User: The target is a DUF4258 domain-containing protein from Actinomycetota.

Target sequence: MESEPIILDSAHRHGVTDAAMLHALRYPVRHFVQDDAMTMFIGPDETGILVEVGVIEWHGVIAIAHAMRPARSKYLR

Starting nanobody, numbered sequentially: QVQLVESGGGLVQAGGSLRLSCAASGIILPLSSMAWYRQDPGKQRALVARISFSGSTDYDDSVKGRFTISRDNAKNTVHLQMNSLKPEDTAVYYCNALDGLTGESYWGQGTQVTVSS

Predicted structure:
Amino acid sequence: MESEPIILDSAHRHGVTDAAMLHALRYPVRHFVQDDAMTMFIGPDETGILVEVGVIEWHGVIAIAHAMRPARSKYLR
Amino acid sequence: QVQLVESGGGLVQAGGSLRLSCAASGIILPLSSMAWYRQDPGKQRALVARISFSGSTDYDDSVKGRFTISRDNAKNTVHLQMNSLKPEDTAVYYCNALDGLTGESYWGQGTQVTVSS
């Protein structure tokens, strides 16, 4: 796999922009495995607001499947 | 600038073990896919083992059960544990990183593994 992440429709459910998702993934402040299939990254968008971005690998493809702005407080402790 | 530095290669007797290490800088390792490739003289580099950002692994059939790839995201490193080494495993081993955000691929300078019979 040599391409940028694919952004799934599920990642847009809460209105987070593509740019915010990608900024947070470039500059994450923390990351953790949510379940067997998803890794959650927490990082700032372009304005400094922390967002959560869930990333999965499916059939060799890296995909953003979830995003929420601001990041939920339970992920900041 | 992205750098990958391999270590841990050397000369070992057949049946022995080596642990290769690759230290990465300038890449956010948790999102990157990391791999080990080998190169024989006159041939293209061939995949030995890969580990995705999510921890999924893939191995060449010739090393399954003998080699284990692992990553330590806190230290920005990836390792290849090489057990039950055979003379056929002799090669230069290269660390490879694929940046999951840009699609850019990076290579280390390689480390020699020599397995004597």

Model: All structures and outcomes here are computed, and none has been confirmed by experiment.

User: What happens with S56H in CDR2 and L101W in CDR3?

Model: The mutant is a poorer predicted binder, so the starting design remains the template. Binder Ser56 has no steady contact, while Leu101 rests against target Pro5, Leu25 and Arg26. Tryptophan may be too bulky there, but the mutant cannot be placed reliably, and either mutation could be responsible.

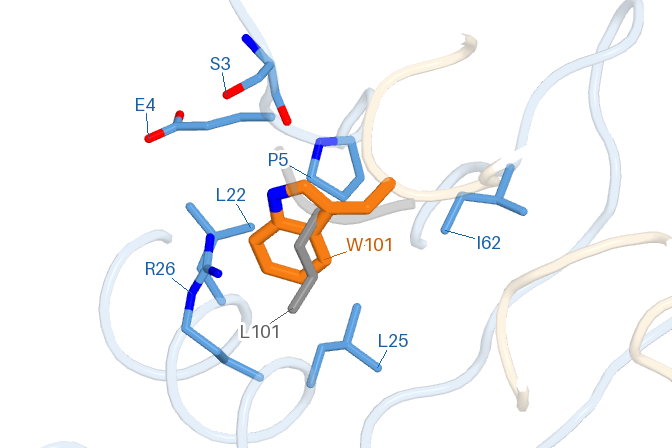
L101W near target Pro5, Leu25 and Arg26, with the old side chain gray, the new one orange and target residues blue. Throughout, dashed lines are the polar contacts of just the one model drawn; the discussion ignores those that don't recur across predictions.

User: What about F53I in CDR2?

Model: It is about as good a predicted binder, and the template stays. Binder Phe53 covers target Thr39, Val55, Glu57 and Ile62. The smaller isoleucine touches only Glu57, adding a backbone hydrogen bond. The nanobody shifts, gaining hydrogen bonds to target His31 and Ile62 but losing those from its Ser52 and the salt bridge from its Asp99. These changes seem to cancel.

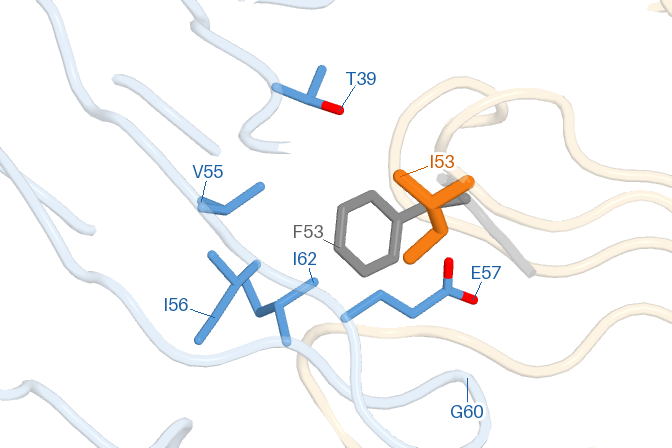
F53I near target Thr39, Val55, Glu57 and Ile62.

User: And L31I in CDR1 with S52K in CDR2?

Model: This is a better predicted binder and becomes the template. Binder Ile31 keeps leucine's contacts with target Leu25 and Phe41 and also reaches Val55 and Ile62, covering more hydrophobic surface. Lys52 lies against target Glu57, replacing serine's hydrogen bond. Both may help, evidently outweighing the lost salt bridge between binder Asp99 and target Arg26.

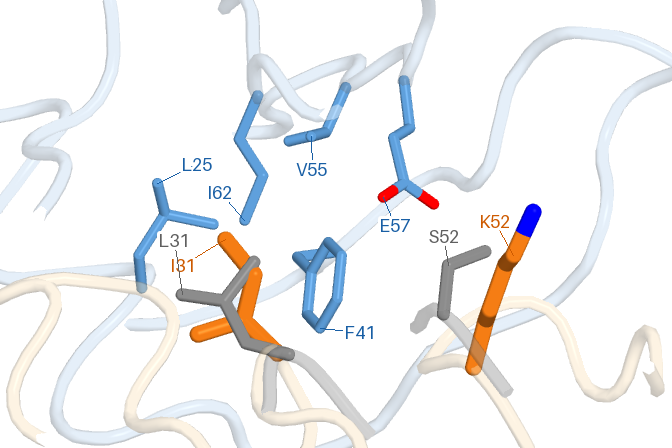
L31I and S52K with target Leu25, Phe41, Val55, Glu57 and Ile62.

User: How does F53I do together with G100L in CDR3?

Model: The pair gives a better predicted binder, and both are carried forward. Binder Gly100 only grazes the target, whereas leucine settles against target Glu57, Gly60 and Ile62. Ile53 gives up phenylalanine's contacts with target Thr39, Val55 and Ile62, keeps Phe41 and hydrogen-bonds through its backbone to Glu57. Binder Ser33 also bonds to that glutamate. F53I was neutral earlier, which suggests a role for Leu100, but the template differed then.

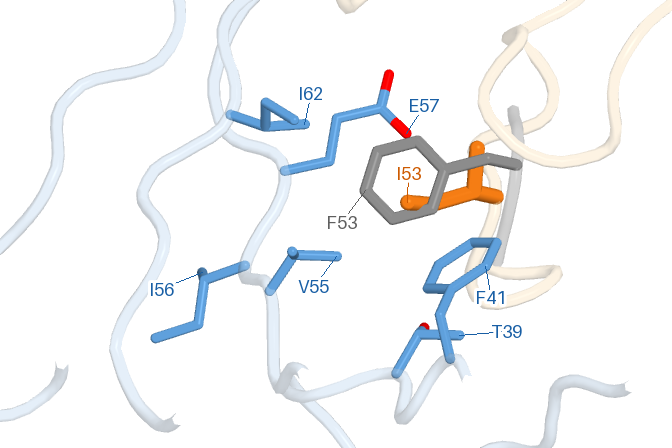
F53I near target Phe41, Val55 and Glu57.

User: What do L98M and L100R do in CDR3?

Model: They make a much poorer predicted binder and are dropped. In the template, Leu98 touches target Gly60, and Leu100 touches Glu57, Gly60 and Ile62. Arginine would bring charge to a partly hydrophobic patch, but no dependable pose emerges to test that explanation.

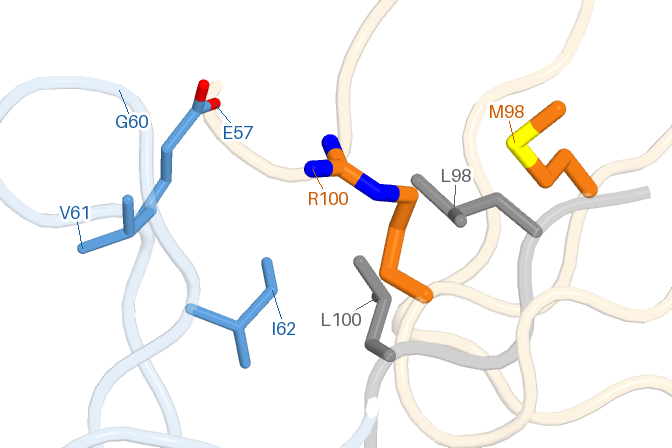
L100R and L98M near target Glu57, Gly60, Val61 and Ile62.

User: How about K52V with D99N?

Model: The result is a poorer predicted binder, so neither is kept. Binder Val52 still touches target Glu57, as lysine does. Asp99 has regained its salt bridge to target Arg26 in this template, and neutral asparagine makes no lasting contact. Losing that bridge or shortening residue 52 could explain the decline.

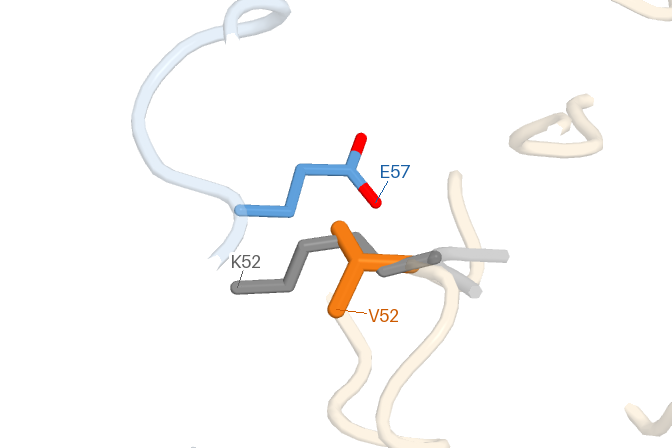
K52V beside target Glu57.

User: And P30D in CDR1 with D99A?

Model: This mutant is a far poorer predicted binder, with no trustworthy pose, and the template stands. Binder Pro30 normally sits against target Pro28 and His31. Aspartate replaces its rigid, nonpolar ring with a charge, while Ala99 cannot form the salt bridge to target Arg26. Either loss might matter.

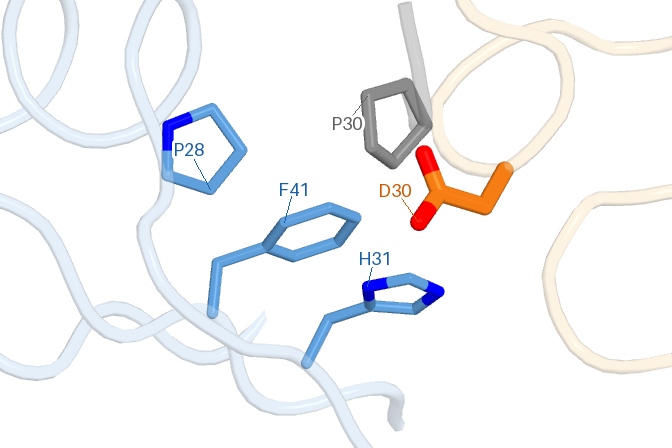
P30D near target Pro28, His31 and Phe41, with the mutant laid onto the template's pose.

User: What does L29F do in CDR1?

Model: It yields a better predicted binder, which becomes the template. Binder Leu29 touches target Arg26, yet phenylalanine has no steady target contact. Instead, binder Ile28 gains target Pro28, Pro30 gains Phe41, and framework Asn73 hydrogen-bonds to target His31. The benefit is probably indirect, with the aromatic ring shaping the loop so that its neighbours fit.

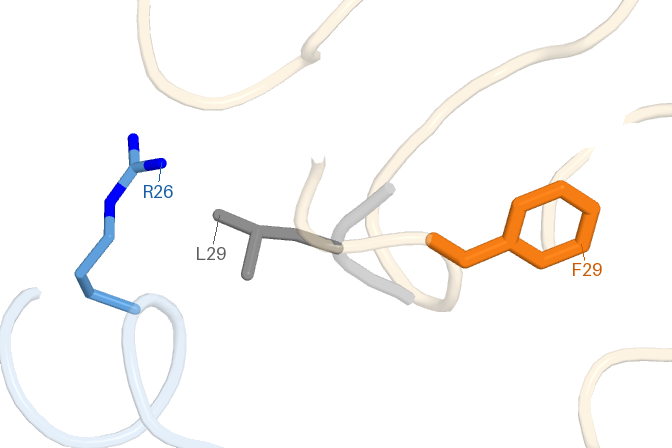
L29F near target Arg26.

User: What about D99N with G103N, both in CDR3?

Model: That is a much poorer predicted binder and is set aside. Binder residue 99 now has no stable contact as either aspartate or asparagine. Asn103 adds a hydrogen bond to target Ser3, which glycine only brushes. The contacts do not explain the drop, though the loop may need glycine's backbone freedom.

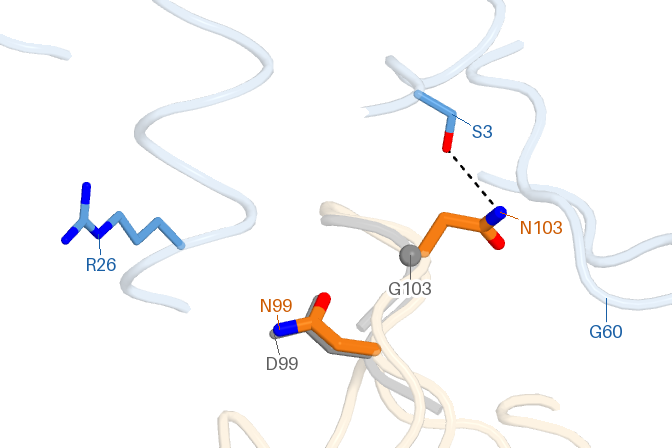
G103N and D99N with target Ser3, Arg26 and Gly60.

User: And S54T in CDR2?

Model: A poorer predicted binder results, so serine stays. Binder Ser54 skims target Val33, Ala37 and Thr39, and threonine presses on Ala37. Meanwhile binder Ile53 trades target Phe41 for Thr39. The extra methyl group may nudge its neighbour off a more useful hydrophobic contact.

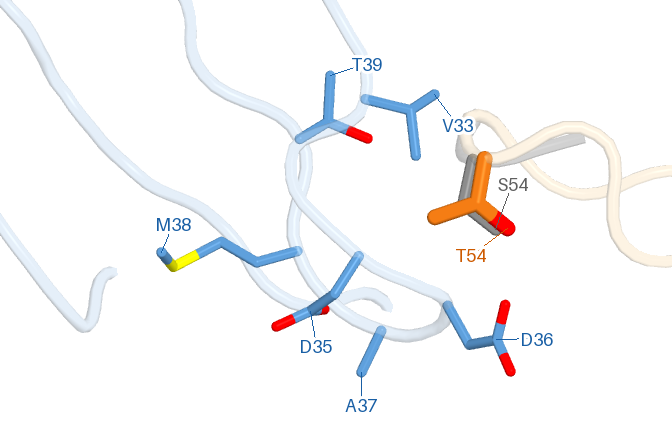
S54T near target Val33, Ala37 and Thr39.

User: How do L100N and T102H fare?

Model: Together they give a far poorer predicted binder and are discarded. Binder Leu100 covers target Glu57, Gly60, Val61 and Ile62, while polar asparagine scarcely reaches Ser3 and Ile62. His102 loses threonine's faint contacts with target Glu2 and Ser3. The nanobody moves, and its Pro30 and Asn73 leave target His31. Lost leucine packing is a plausible cause, though it is not isolated.

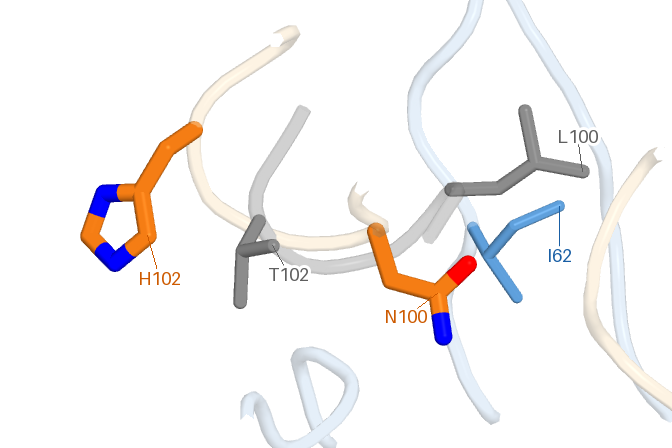
L100N and T102H with target Ile62, the old binder laid onto the new pose.

User: What about I53H with L100V?

Model: This too is a much poorer predicted binder, leaving the template unchanged. Histidine puts a polar ring where binder Ile53 meets target Phe41 and Glu57, and valine has less reach than Leu100 toward target Val61 and Ile62. Without a reliable pose, the new contacts are unknown.

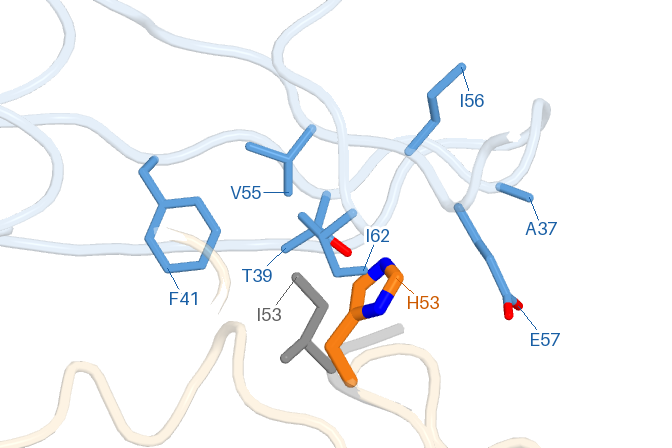
I53H near target Phe41, Val55 and Glu57.

User: What if K52S restores the original serine?

Model: The reversion is a poorer predicted binder, so lysine stays. Binder Lys52 lies along target Glu57, but serine hardly reaches it and does not recover its original hydrogen bond. A new contact between binder Ser54 and target Val33 fails to compensate. Lysine's length or charge therefore seems useful.

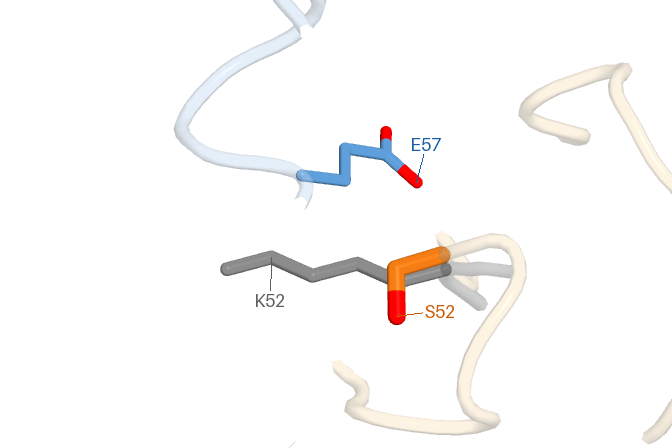
K52S beside target Glu57.

User: And P30T with G103T?

Model: The mutant is a far poorer predicted binder and is not kept. Binder Pro30 touches target His31 and Phe41, while threonine keeps only His31. Thr103 makes firmer contact with target Ser3 than glycine does. Losing proline's rigidity and packing, or glycine's flexibility, could outweigh that gain.

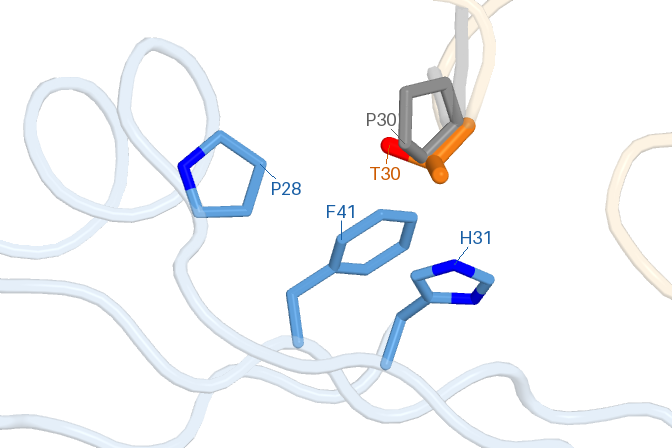
P30T near target Pro28, His31 and Phe41.

User: What happens with I53F and L101V?

Model: They produce a much poorer predicted binder that cannot be docked with confidence, and both are dropped. Phenylalanine suited binder position 53 earlier, but might now crowd Leu100 around target Ile62. Valine may also be too short to replace Leu101 against target Leu25 and Arg26.

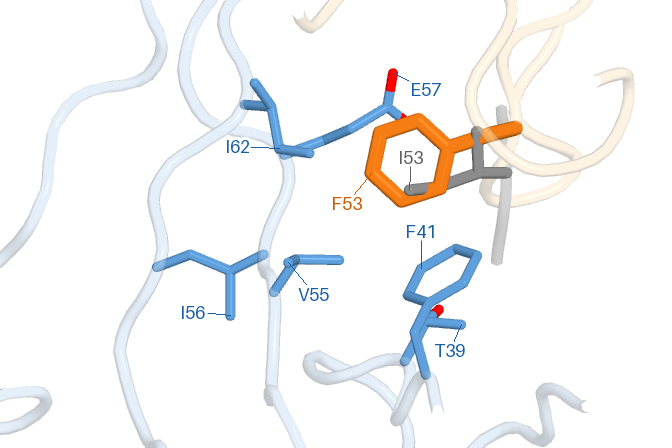
I53F near target Phe41, Glu57 and Ile62.

User: How about I28Y in CDR1 with L101M?

Model: The template holds, because this is a far poorer predicted binder. Binder Ile28 rests on target Arg26 and Pro28, whereas tyrosine finds no steady partner. Met101 keeps target Leu25 but exchanges Arg26 for Leu22. Both positions thus let go of Arg26, which may loosen the wider interface, since binder Ile53 also loses target Phe41.

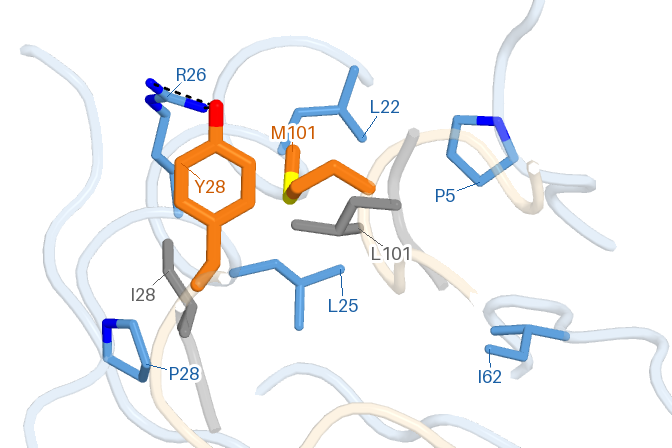
L101M and I28Y with target Leu22, Leu25, Arg26 and Pro28.

User: And I31Y?

Model: It makes a much poorer predicted binder, so isoleucine is retained. Binder Ile31 touches target Phe41. Tyrosine adds Leu25, Pro28 and Ile62, plus a hydrogen bond to the Leu25 backbone. However, binder Ile28 loses target Arg26 and Pro28, and Leu101 loses Arg26. The large ring appears to gain its contacts by displacing its neighbours.

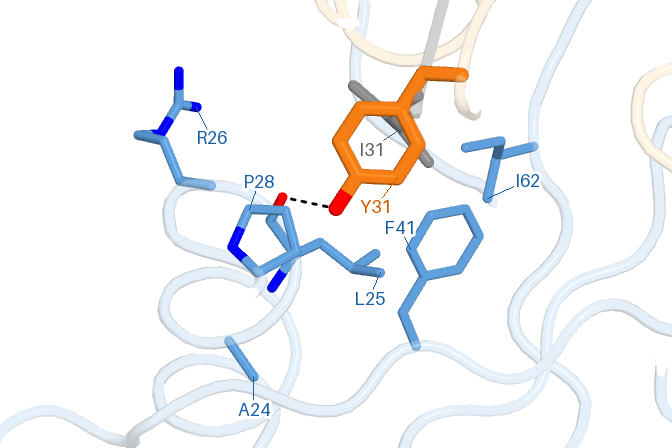
I31Y near target Leu25, Pro28, Phe41 and Ile62.

User: What does K52L do?

Model: It is an equally good predicted binder, more or less, and the template keeps lysine. Leucine also lies against target Glu57, while binder Ile31 picks up target Ile62. Given the serine result, position 52 seems to need enough length to pack there, with positive charge optional.

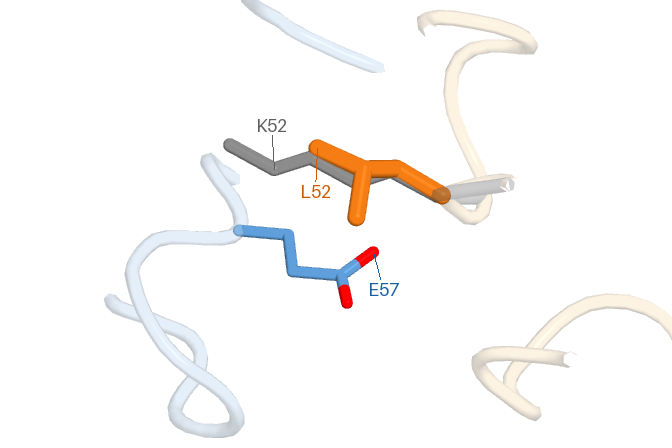
K52L beside target Glu57.

User: And I53L with T102I?

Model: This pair is a far poorer predicted binder and is not adopted. Binder Leu53 preserves the packing and backbone hydrogen bond with target Glu57 but loses Phe41. Ile102, like threonine, only skims the target near Glu2 and Ser3. Isoleucine's branching may suit position 53, although either mutation could cause the drop.

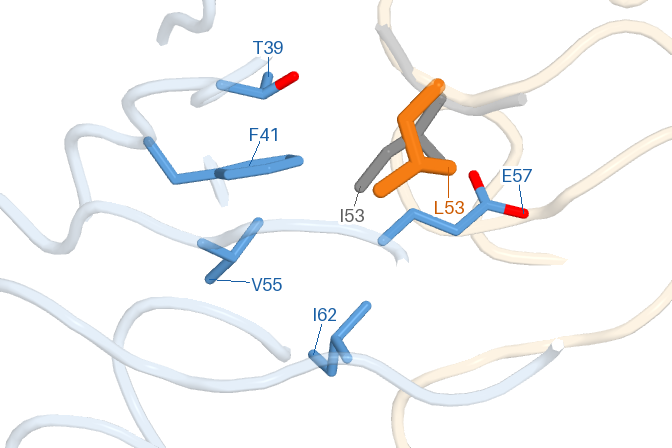
I53L near target Phe41, Val55 and Glu57.

User: Which design is best overall?

Model: The template carrying L29F, L31I, S52K, F53I and G100L is a far better predicted binder than the start, though its modelled interface is only moderately certain.

Final sequence: QVQLVESGGGLVQAGGSLRLSCAASGIIFPISSMAWYRQDPGKQRALVARIKISGSTDYDDSVKGRFTISRDNAKNTVHLQMNSLKPEDTAVYYCNALDLLTGESYWGQGTQVTVSS

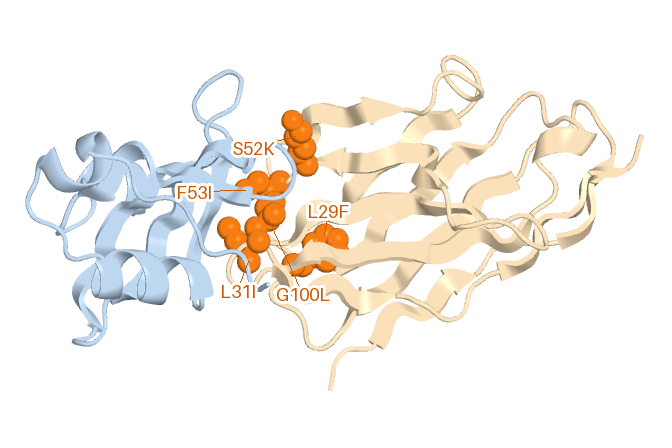
The final complex, with the target pale blue, the binder pale orange and side chains that differ from the start as orange spheres.

User: What does this target want from a binder?

Model: The predictions favor mostly medium-sized nonpolar side chains. Binder Pro30, Ile31 and Ile53 gather around target Phe41, Leu100 covers the stretch around target Gly60 and Ile62, and Ile28 and Leu101 hold the helix at target Leu25 and Arg26. Phe29 seems to support CDR1 indirectly.

Target Glu57 takes hydrogen bonds from binder Ser33 and the Ile53 backbone, and packs against lysine or leucine at binder position 52. Binder Asn73 bonds to target His31.

The predictions disfavor tyrosine at binder position 31, serine at 52 and threonine at 54. Replacing binder Pro30, Leu100, Leu101 or Gly103 also looks risky, though that evidence comes only from paired mutations. An added contact is no guarantee of improvement, especially when it costs neighbouring residues theirs.